Researcher: The target is a Nudix hydrolase domain-containing protein from Streptomycetaceae: MDEKSVIRAAGCVLWRRSPSDGGPEIALVHRPRYDDWSHPKGKLKRGEEPLRGAVREVLEETGVVCVPGAALPTVRYLAKGRPKEVRYWAAEPAGADGAHGTDEAGTDEDFVPNDEVDRLVWLPPDEARAWLTHDHDRALVDAFLDTLRSRA

The starting minibinder is: QTHREKVEADMRMIRRQVPALSPTFSDDFLLELIDIQYKRAKRNGNSPLAEAAARVYEEFEPIAKRHKAQQ

Structure prediction before any mutation:
């Protein structure tokens, strides 16, 4: 068994409190190459700690600097016949303590499309679950919500 | 807020949370994140943000080196 063939990646369930009602909203990214909706994530660099990789990939894909919180379940699946392992954290935008709830940080208007990701939307959990393309991404929404209910 | 002020505000936000979040938010990681903002700004054609990120990086790097040397 060749364990070096596993693709290692990291990402976040990136979330915020809604400016309008205080409920959670989850950031989803659209990838035009696959025509899918997912949580922001990407491949780890050689030797990169997964938590650093998660924060880096969120910034690269969304322009958002985030602060990770609870670890979420590792996701494993086949990508083009190769095993892939994705580490996830719940994470909030760095300005979540108050600055984010203002005009600049809270809107899609600040997002600039790139070759990997062309849209960013923030949705309540039920809508996020409906928009997400893959079952493993939907399961992360449920895991994230569990962290909010058991928060200490 | 100017673009420089935005980059500095992001830095201060990260730094306020670094002690609670362990080495992922070290000064070295913060420099890495500023560099990523620079590269994104360059790709997006946002030259004022790119220049602000570059200047903040240049100002922060020697401070980060001094902090590391004092540990």
């Amino acid at each position: 068994m060749d364990e070096k063939s596993v693709i290692r990646a990291a990402g976040c369930v990136l979330w915020r409190r809604s400016p309008s009602d205080g409920g959670p909203e989850i950031a989803l990214v659209h990838r035009p190459r696959y025509d899918d909706w997912s949580h922001p994530k990407g491949k780890l660099k050689r030797g990169e700690e997964p938590l650093r990789g998660a924060v880096r990939e969120v910034l690269e894909e969304t322009g958002v600097v985030c602060v990770p919180g609870a670890a979420l379940p590792t996701v494993r699946y086949l990508a083009k016949g190769r095993p892939k392992e994705v580490r996830y954290w719940a994470a909030e935008p760095a300005g979540a303590d108050g600055a984010h709830g203002t005009d600049e940080a809270g809107t899609d208007e600040d997002f600039v499309p790139n070759d990997e990701v062309d849209r960013l939307v923030w949705l309540p959990p039920d809508e996020a679950r409906a928009w997400l393309t893959h079952d493993h991404d939907r399961a992360l929404v449920d895991a994230f919500l569990d962290t909010l209910r058991s928060r200490a | 807020q100017t673009h420089r002020e935005k980059v500095e505000a992001d830095m201060r936000m990260i730094r306020r949370q670094v002690p609670a979040l362990s080495p992922t938010f070290s000064d070295d990681f913060l420099l890495e994140l500023i560099d990523i903002q620079y590269k994104r700004a360059k790709r997006n054609g946002n030259s004022p943000l790119a220049e602000a990120a570059a200047r903040v990086y240049e100002e922060f790097e020697p401070i980060a080196k001094r902090h590391k040397a004092q540990q």

Modeller: All structures, and the effect of every change on binding, are computed predictions rather than measurements.

Researcher: Binder Arg40 hydrogen-bonds to the backbone of target Glu60 and rests against Gly63, while binder Asn44 touches target Val112. Does Arg40Thr/Asn44Trp do anything to binding?

Modeller: Yes, it greatly weakens predicted binding, leaving no reliable pose. Threonine probably cannot reach that backbone, and tryptophan may crowd Val112.

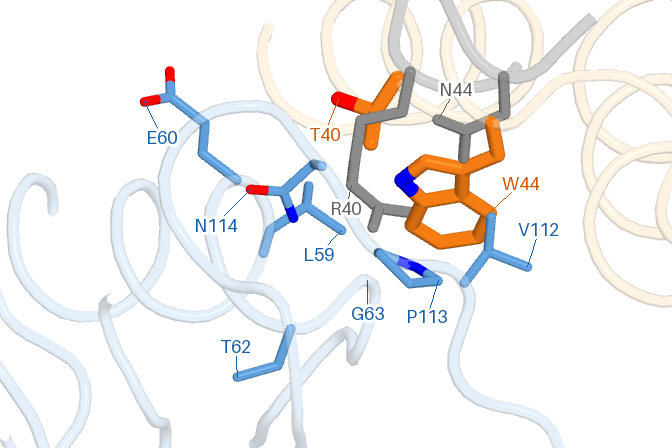
Arg40Thr/Asn44Trp near target Glu60, Gly63 and Val112, with old side chains gray, new ones orange and target residues blue. The close-ups each come from a single predicted structure, whose polar contacts are dashed; only those that persist from model to model count as bonds in the text.

Researcher: Binder Phe25, in a loop, touches target Pro68, and Phe29, in helix 2, meets target Arg52 and Val55. Would Phe25Arg/Phe29Leu/Arg40Pro beat the starting design?

Modeller: Probably not; it falls far short, with no dependable placement. Two aromatic rings disappear, and proline likely disrupts helix 2.

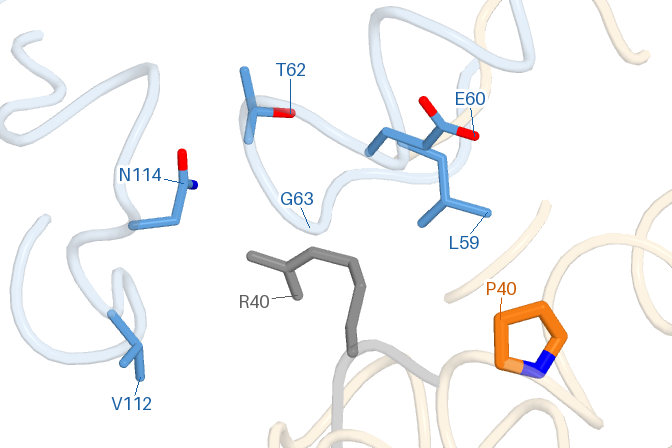
Arg40Pro overlaid on the earlier pose, near target Glu60 and Gly63.

Researcher: In binder helix 1, Ile14 contacts target Val65, and Thr24 contacts target Leu51 and Arg52. Would Ile14Arg/Thr24Lys/Asn44Gln strengthen the grip?

Modeller: No, the predicted grip is much weaker and the pose uncertain. Added positive charges may suit neither nonpolar Val65 nor positive Arg52.

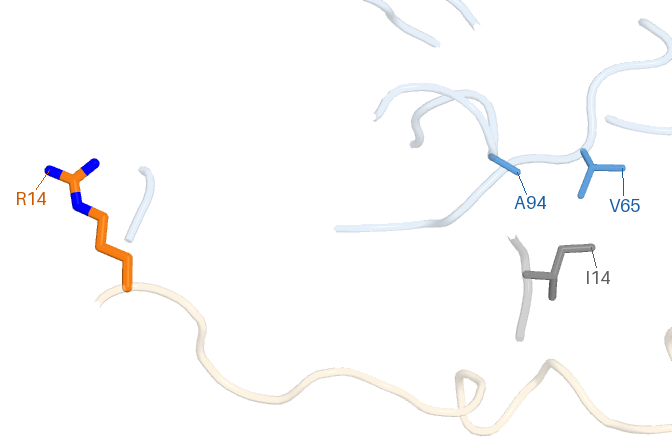
Ile14Arg overlaid on the earlier pose, near target Val65 and Ala94.

Researcher: Is Phe25Ile/Arg40Tyr/Asn44Ser, at the contacts with target Pro68, Glu60 and Val112, likely to make the binder stickier?

Modeller: No, likely far less sticky, with no clear docking position. Losing arginine's hydrogen bond and phenylalanine's broad face could both contribute.

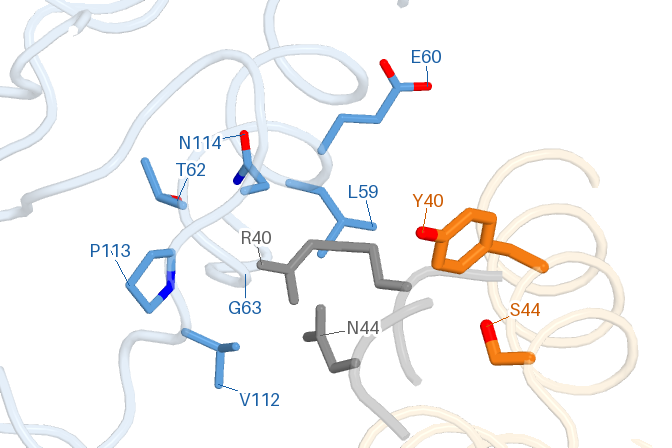
Arg40Tyr/Asn44Ser overlaid on the earlier pose, near target Glu60 and Val112.

Researcher: Should Ile14Gly/Phe25Val, at the contacts with target Val65 and Pro68, go into affinity maturation?

Modeller: No; it seems to undermine predicted binding severely. No trustworthy pose emerges, perhaps because both changes remove nonpolar surface and glycine loosens helices.

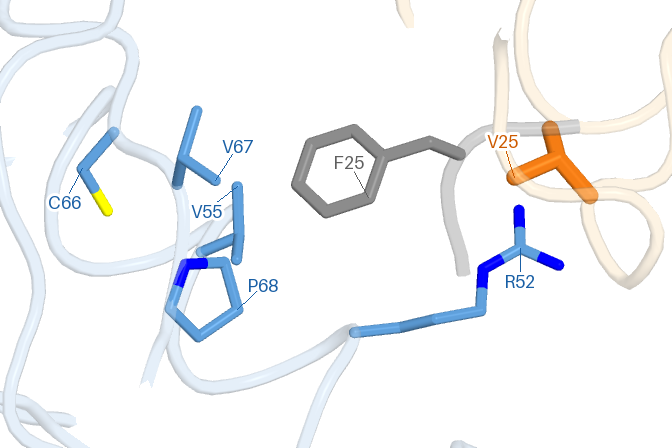
Phe25Val overlaid on the earlier pose, near target Val55 and Pro68.

Researcher: Binder Gln37 lies against target Leu59, while Asp10 in helix 1 and Glu58 in helix 3 have no steady target partners. Say whether Asp10Asn/Gln37Val/Glu58Lys raises binding.

Modeller: It does, by a large predicted margin, and this becomes the working design. Val37 still touches Leu59, but the pose shifts: binder Gln17 gains target Val65 and Ala94, binder Phe25 gains target Arg52, and binder Glu32 loses its salt bridge to that arginine. Valine may suit the leucine, or shedding negative charge may suit this acidic target; no change is isolated.

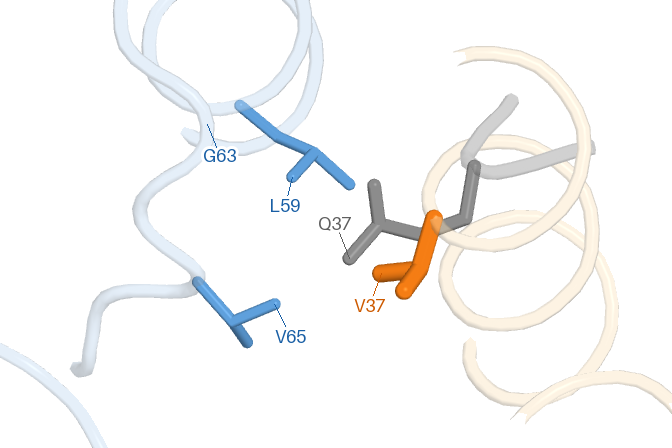
Gln37Val beside target Leu59, Gly63 and Val65.

Researcher: Binder Arg16 hydrogen-bonds to target Gly95's backbone, and binder Phe25 and Phe29 together cover target Leu51, Arg52, Val55 and Pro68. Does Arg16His/Phe25Trp/Phe29Asp affect binding at all?

Modeller: Yes, modelled binding drops sharply, and the contacts become uncertain. Aspartate would put charge against nonpolar Val55, while tryptophan may be too bulky.

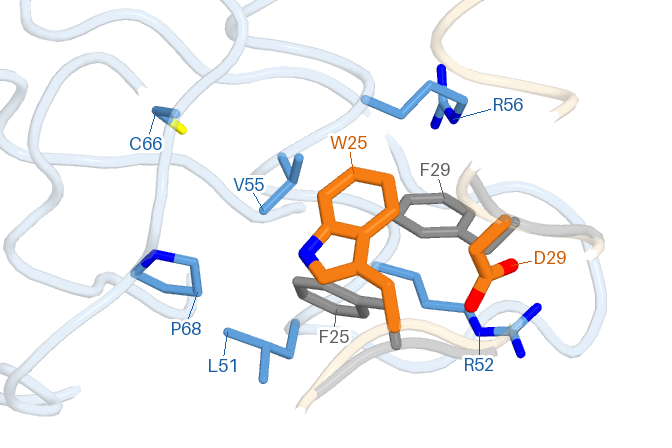
Phe25Trp/Phe29Asp overlaid on the earlier pose, near target Arg52, Val55 and Pro68.

Researcher: On the binder, Arg12 has no steady contact, Glu32 sits near target Glu48, and Ile36 touches target Arg56, Leu59 and Glu60. If built, would Arg12His/Glu32Gln/Ile36Glu beat the working design?

Modeller: Probably not; it falls well behind, without a credible pose. Placing glutamate beside Leu59 and Glu60 likely outweighs any relief of repulsion near Glu48.

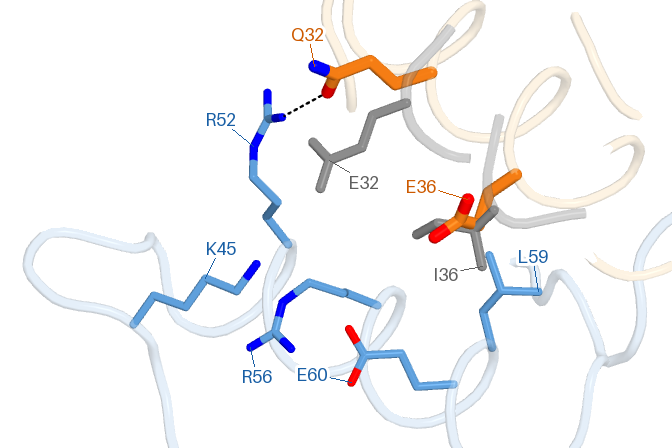
Glu32Gln/Ile36Glu near target Arg52, Arg56, Leu59 and Glu60.

Researcher: Binder Thr24 now grazes target Leu51, and loop residue Ser26 hydrogen-bonds to target Arg52. Would Thr24Ile/Ser26Glu strengthen the grip?

Modeller: Yes, predicted binding strengthens, and both changes join the working design. Ile24 rests on target Pro68, Glu26 only brushes Arg52, and binder Phe29 gains target Arg56. Added nonpolar packing or negative charge near the arginine may offset the lost hydrogen bond.

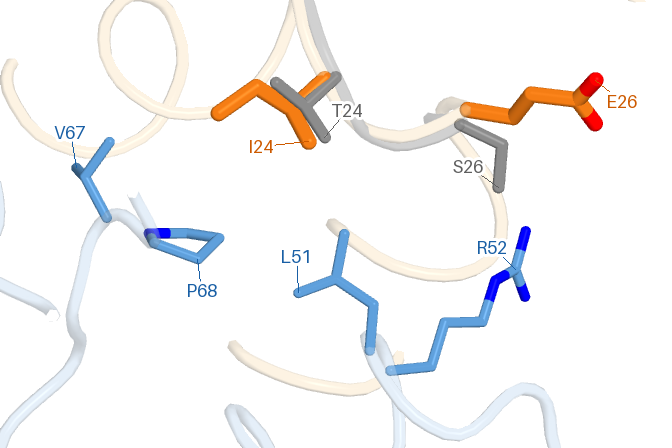
Thr24Ile/Ser26Glu beside target Leu51, Arg52 and Pro68.

Researcher: Binder Ala20 skims target Val67, Ala94 and Gly95, and binder Leu21 leans on that valine. Is Ala20Thr/Leu21Gln/Phe29Ala likely to be stickier?

Modeller: No, likely much less sticky, with placement unresolved. Alanine cannot match phenylalanine's coverage of the target helix, and polar glutamine probably suits Val67 poorly.

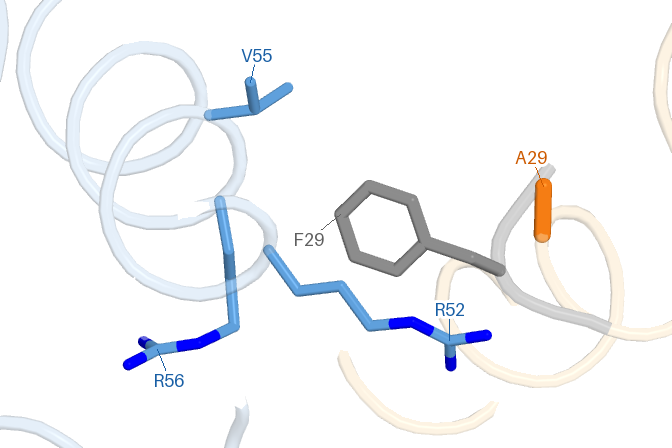
Phe29Ala overlaid on the earlier pose, near target Arg52, Val55 and Arg56.

Researcher: Binder Leu33 sits on target Val55 and Leu59, a helical turn from binder Phe29. Should Phe29Trp/Leu33Ala/Asn44Tyr go into affinity maturation?

Modeller: No; predicted binding suffers badly, and no convincing complex forms. Alanine may leave a hollow, while the larger rings may crowd their neighbours.

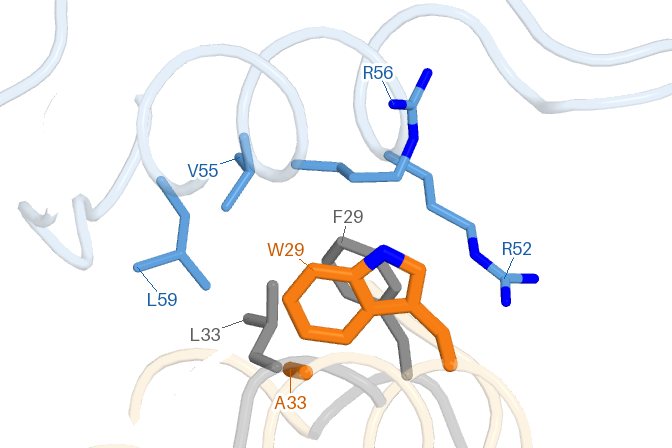
Phe29Trp/Leu33Ala beside target Arg52, Val55, Arg56 and Leu59.

Researcher: Binder Asp28 forms a salt bridge with target Arg52, which binder Phe29 also touches. Say whether Ala20Val/Asp28Val/Phe29Lys raises binding.

Modeller: It doesn't; computed binding falls steeply, leaving the pose in doubt. Valine cannot keep the salt bridge, and the target's arginines probably repel lysine.

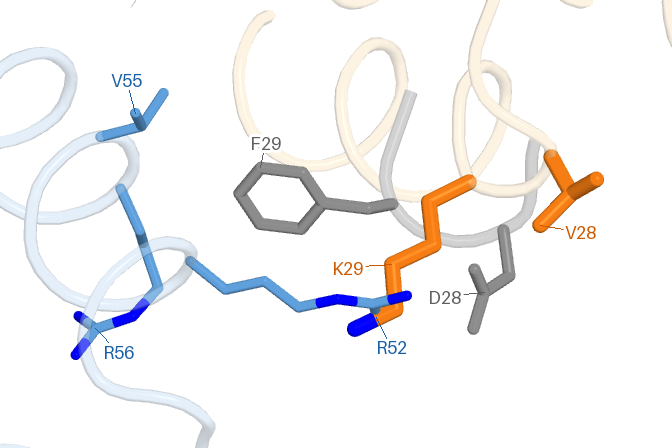
Asp28Val/Phe29Lys overlaid on the earlier pose, near target Arg52, Val55 and Arg56.

Researcher: Does Leu33Pro/Asn44Ile, at the contacts with target Val55, Leu59 and Val112, do anything to binding?

Modeller: Yes, predicted binding is far weaker, with no settled arrangement. Proline likely distorts helix 2 while removing leucine's packing, so isoleucine's own effect is unclear.

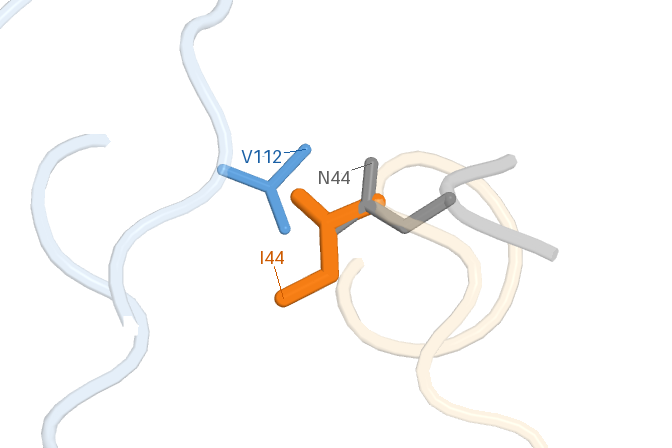
Asn44Ile overlaid on the earlier pose, near target Val112.

Researcher: Binder Gln17 contacts target Val65 and Ala94, near the lightly engaged binder Ala20. Would Gln17Leu/Ala20Leu beat the working design?

Modeller: Probably not; they are predicted to be about even, so the working design stays. Leu17 keeps Val65 and Leu20 takes over Ala94, apparently just redistributing the packing.

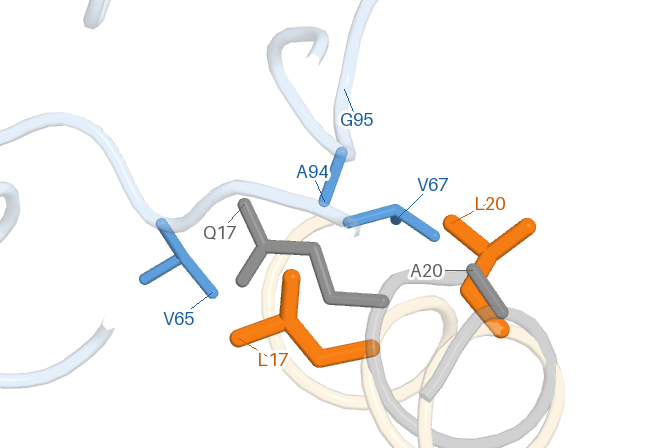
Gln17Leu/Ala20Leu beside target Val65, Val67 and Ala94.

Researcher: On the binder, Lys6 has no steady contact, Ile24 touches target Pro68, and Val37 touches target Leu59. Would Lys6Arg/Ile24Thr/Val37Gln strengthen the grip?

Modeller: No, modelled binding stays roughly level, and the variant is not kept. Arg6 finds no steady partner, Thr24 grazes target Leu51 and Pro68, and Gln37 meets target Leu59 and Val65. These reversions suggest that neither Ile24 nor Val37 is essential, and that their companion changes may have contributed to the earlier gains.

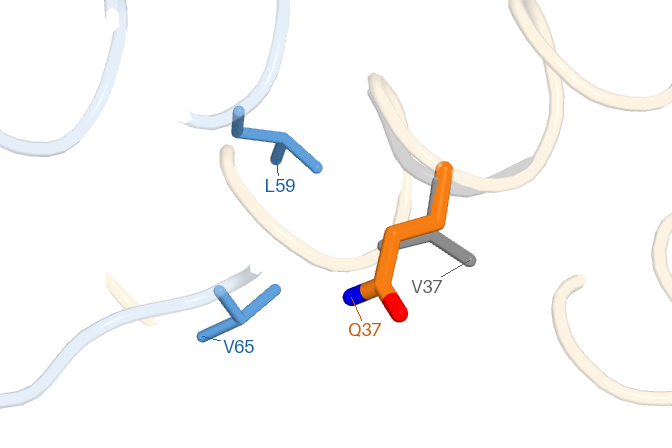
Val37Gln beside target Leu59 and Val65.

Researcher: Is Arg16Gln/Phe25Glu/Ile36Val, at contacts including target Gly95, Val55 and Arg56, likely to be stickier?

Modeller: No, likely far less sticky. Gln16 loses the hydrogen bond, Glu25 merely brushes target Arg52, and Val36 loses Arg56. The pose shifts, with binder Asn10, Met13 and Ile14 gaining contacts as Gln17 and Leu21 lose theirs. Glutamate probably cannot replace the ring on its largely nonpolar patch.

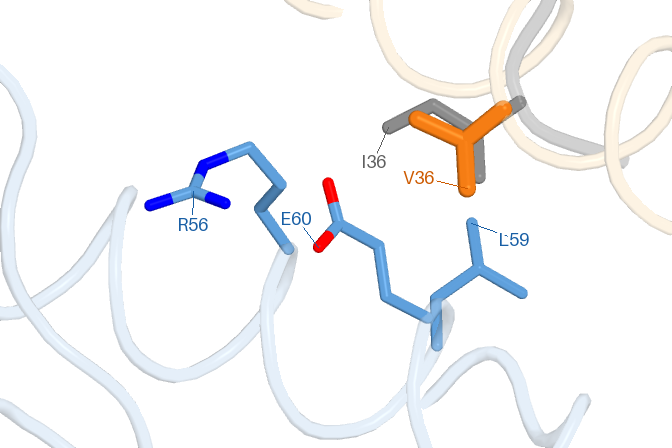
Ile36Val beside target Arg56, Leu59 and Glu60.

Researcher: Should Arg16Leu/Ile24His/Phe29Tyr, at contacts including target Gly95, Pro68 and Val55, go into affinity maturation?

Modeller: No; it seems to weaken predicted binding. Leu16 loses the hydrogen bond, while His24 keeps Pro68. Tyr29 hydrogen-bonds to target Arg52's backbone but gives up Val55 and Arg56, and that new bond apparently cannot repay the losses.

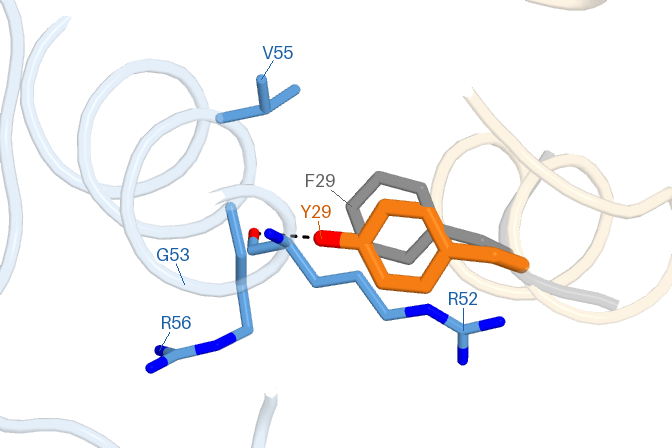
Phe29Tyr beside target Arg52, Val55 and Arg56.

Researcher: Binder Phe25 covers target Leu51, Arg52, Val55 and Pro68, and binder Ile36 covers target Arg56, Leu59 and Glu60. Say whether Phe25Val/Ile36Tyr raises binding.

Modeller: It doesn't; expected binding is much lower, and the binder cannot be placed reliably. Valine may underfill one site while tyrosine overfills the other.

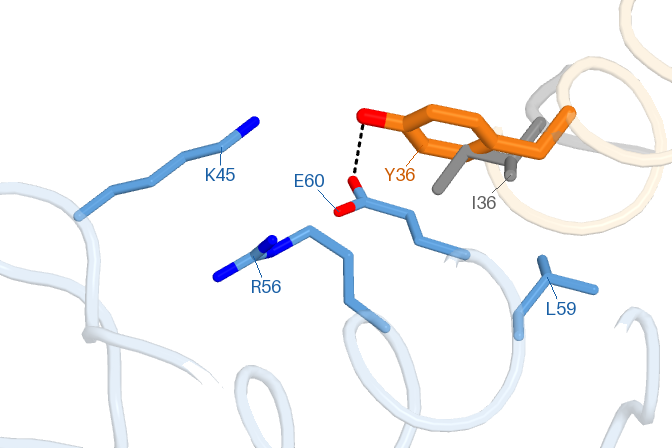
Ile36Tyr near target Arg56, Leu59 and Glu60.

Researcher: Which design comes out best overall?

Modeller: The one carrying Asp10Asn/Thr24Ile/Ser26Glu/Gln37Val/Glu58Lys, predicted to bind far better than the start: QTHREKVEANMRMIRRQVPALSPIFEDDFLLELIDIVYKRAKRNGNSPLAEAAARVYKEFEPIAKRHKAQQ

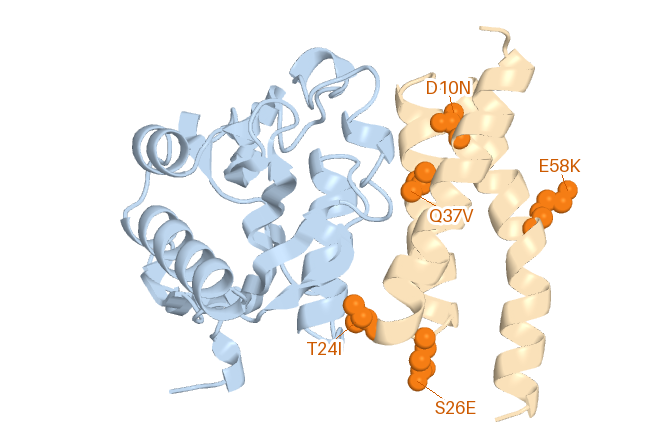
The final complex, with the target pale blue, the binder pale orange and side chains that differ from the start as orange spheres.

Researcher: What does this target want from a binder?

Modeller: The predictions favor closely fitted nonpolar side chains along the target helix bearing Val55 and Leu59: phenylalanine at binder positions 25 and 29, leucine at 33 and isoleucine at 36. Binder Leu21 extends that packing to target Val67. Around it, they favor binder Arg16 reaching target Gly95's backbone, binder Arg40 reaching the backbone of target Leu59 and Glu60, and binder Asp28 pairing with target Arg52.

Binder positions 17, 20, 24 and 37 appear more tolerant. Because the changes come in groups, each position's needs are inferred, but the predictions favor avoiding proline in helix 2, loss of the backbone-binding arginines, and charge or substantial size changes at 25, 29, 33 and 36.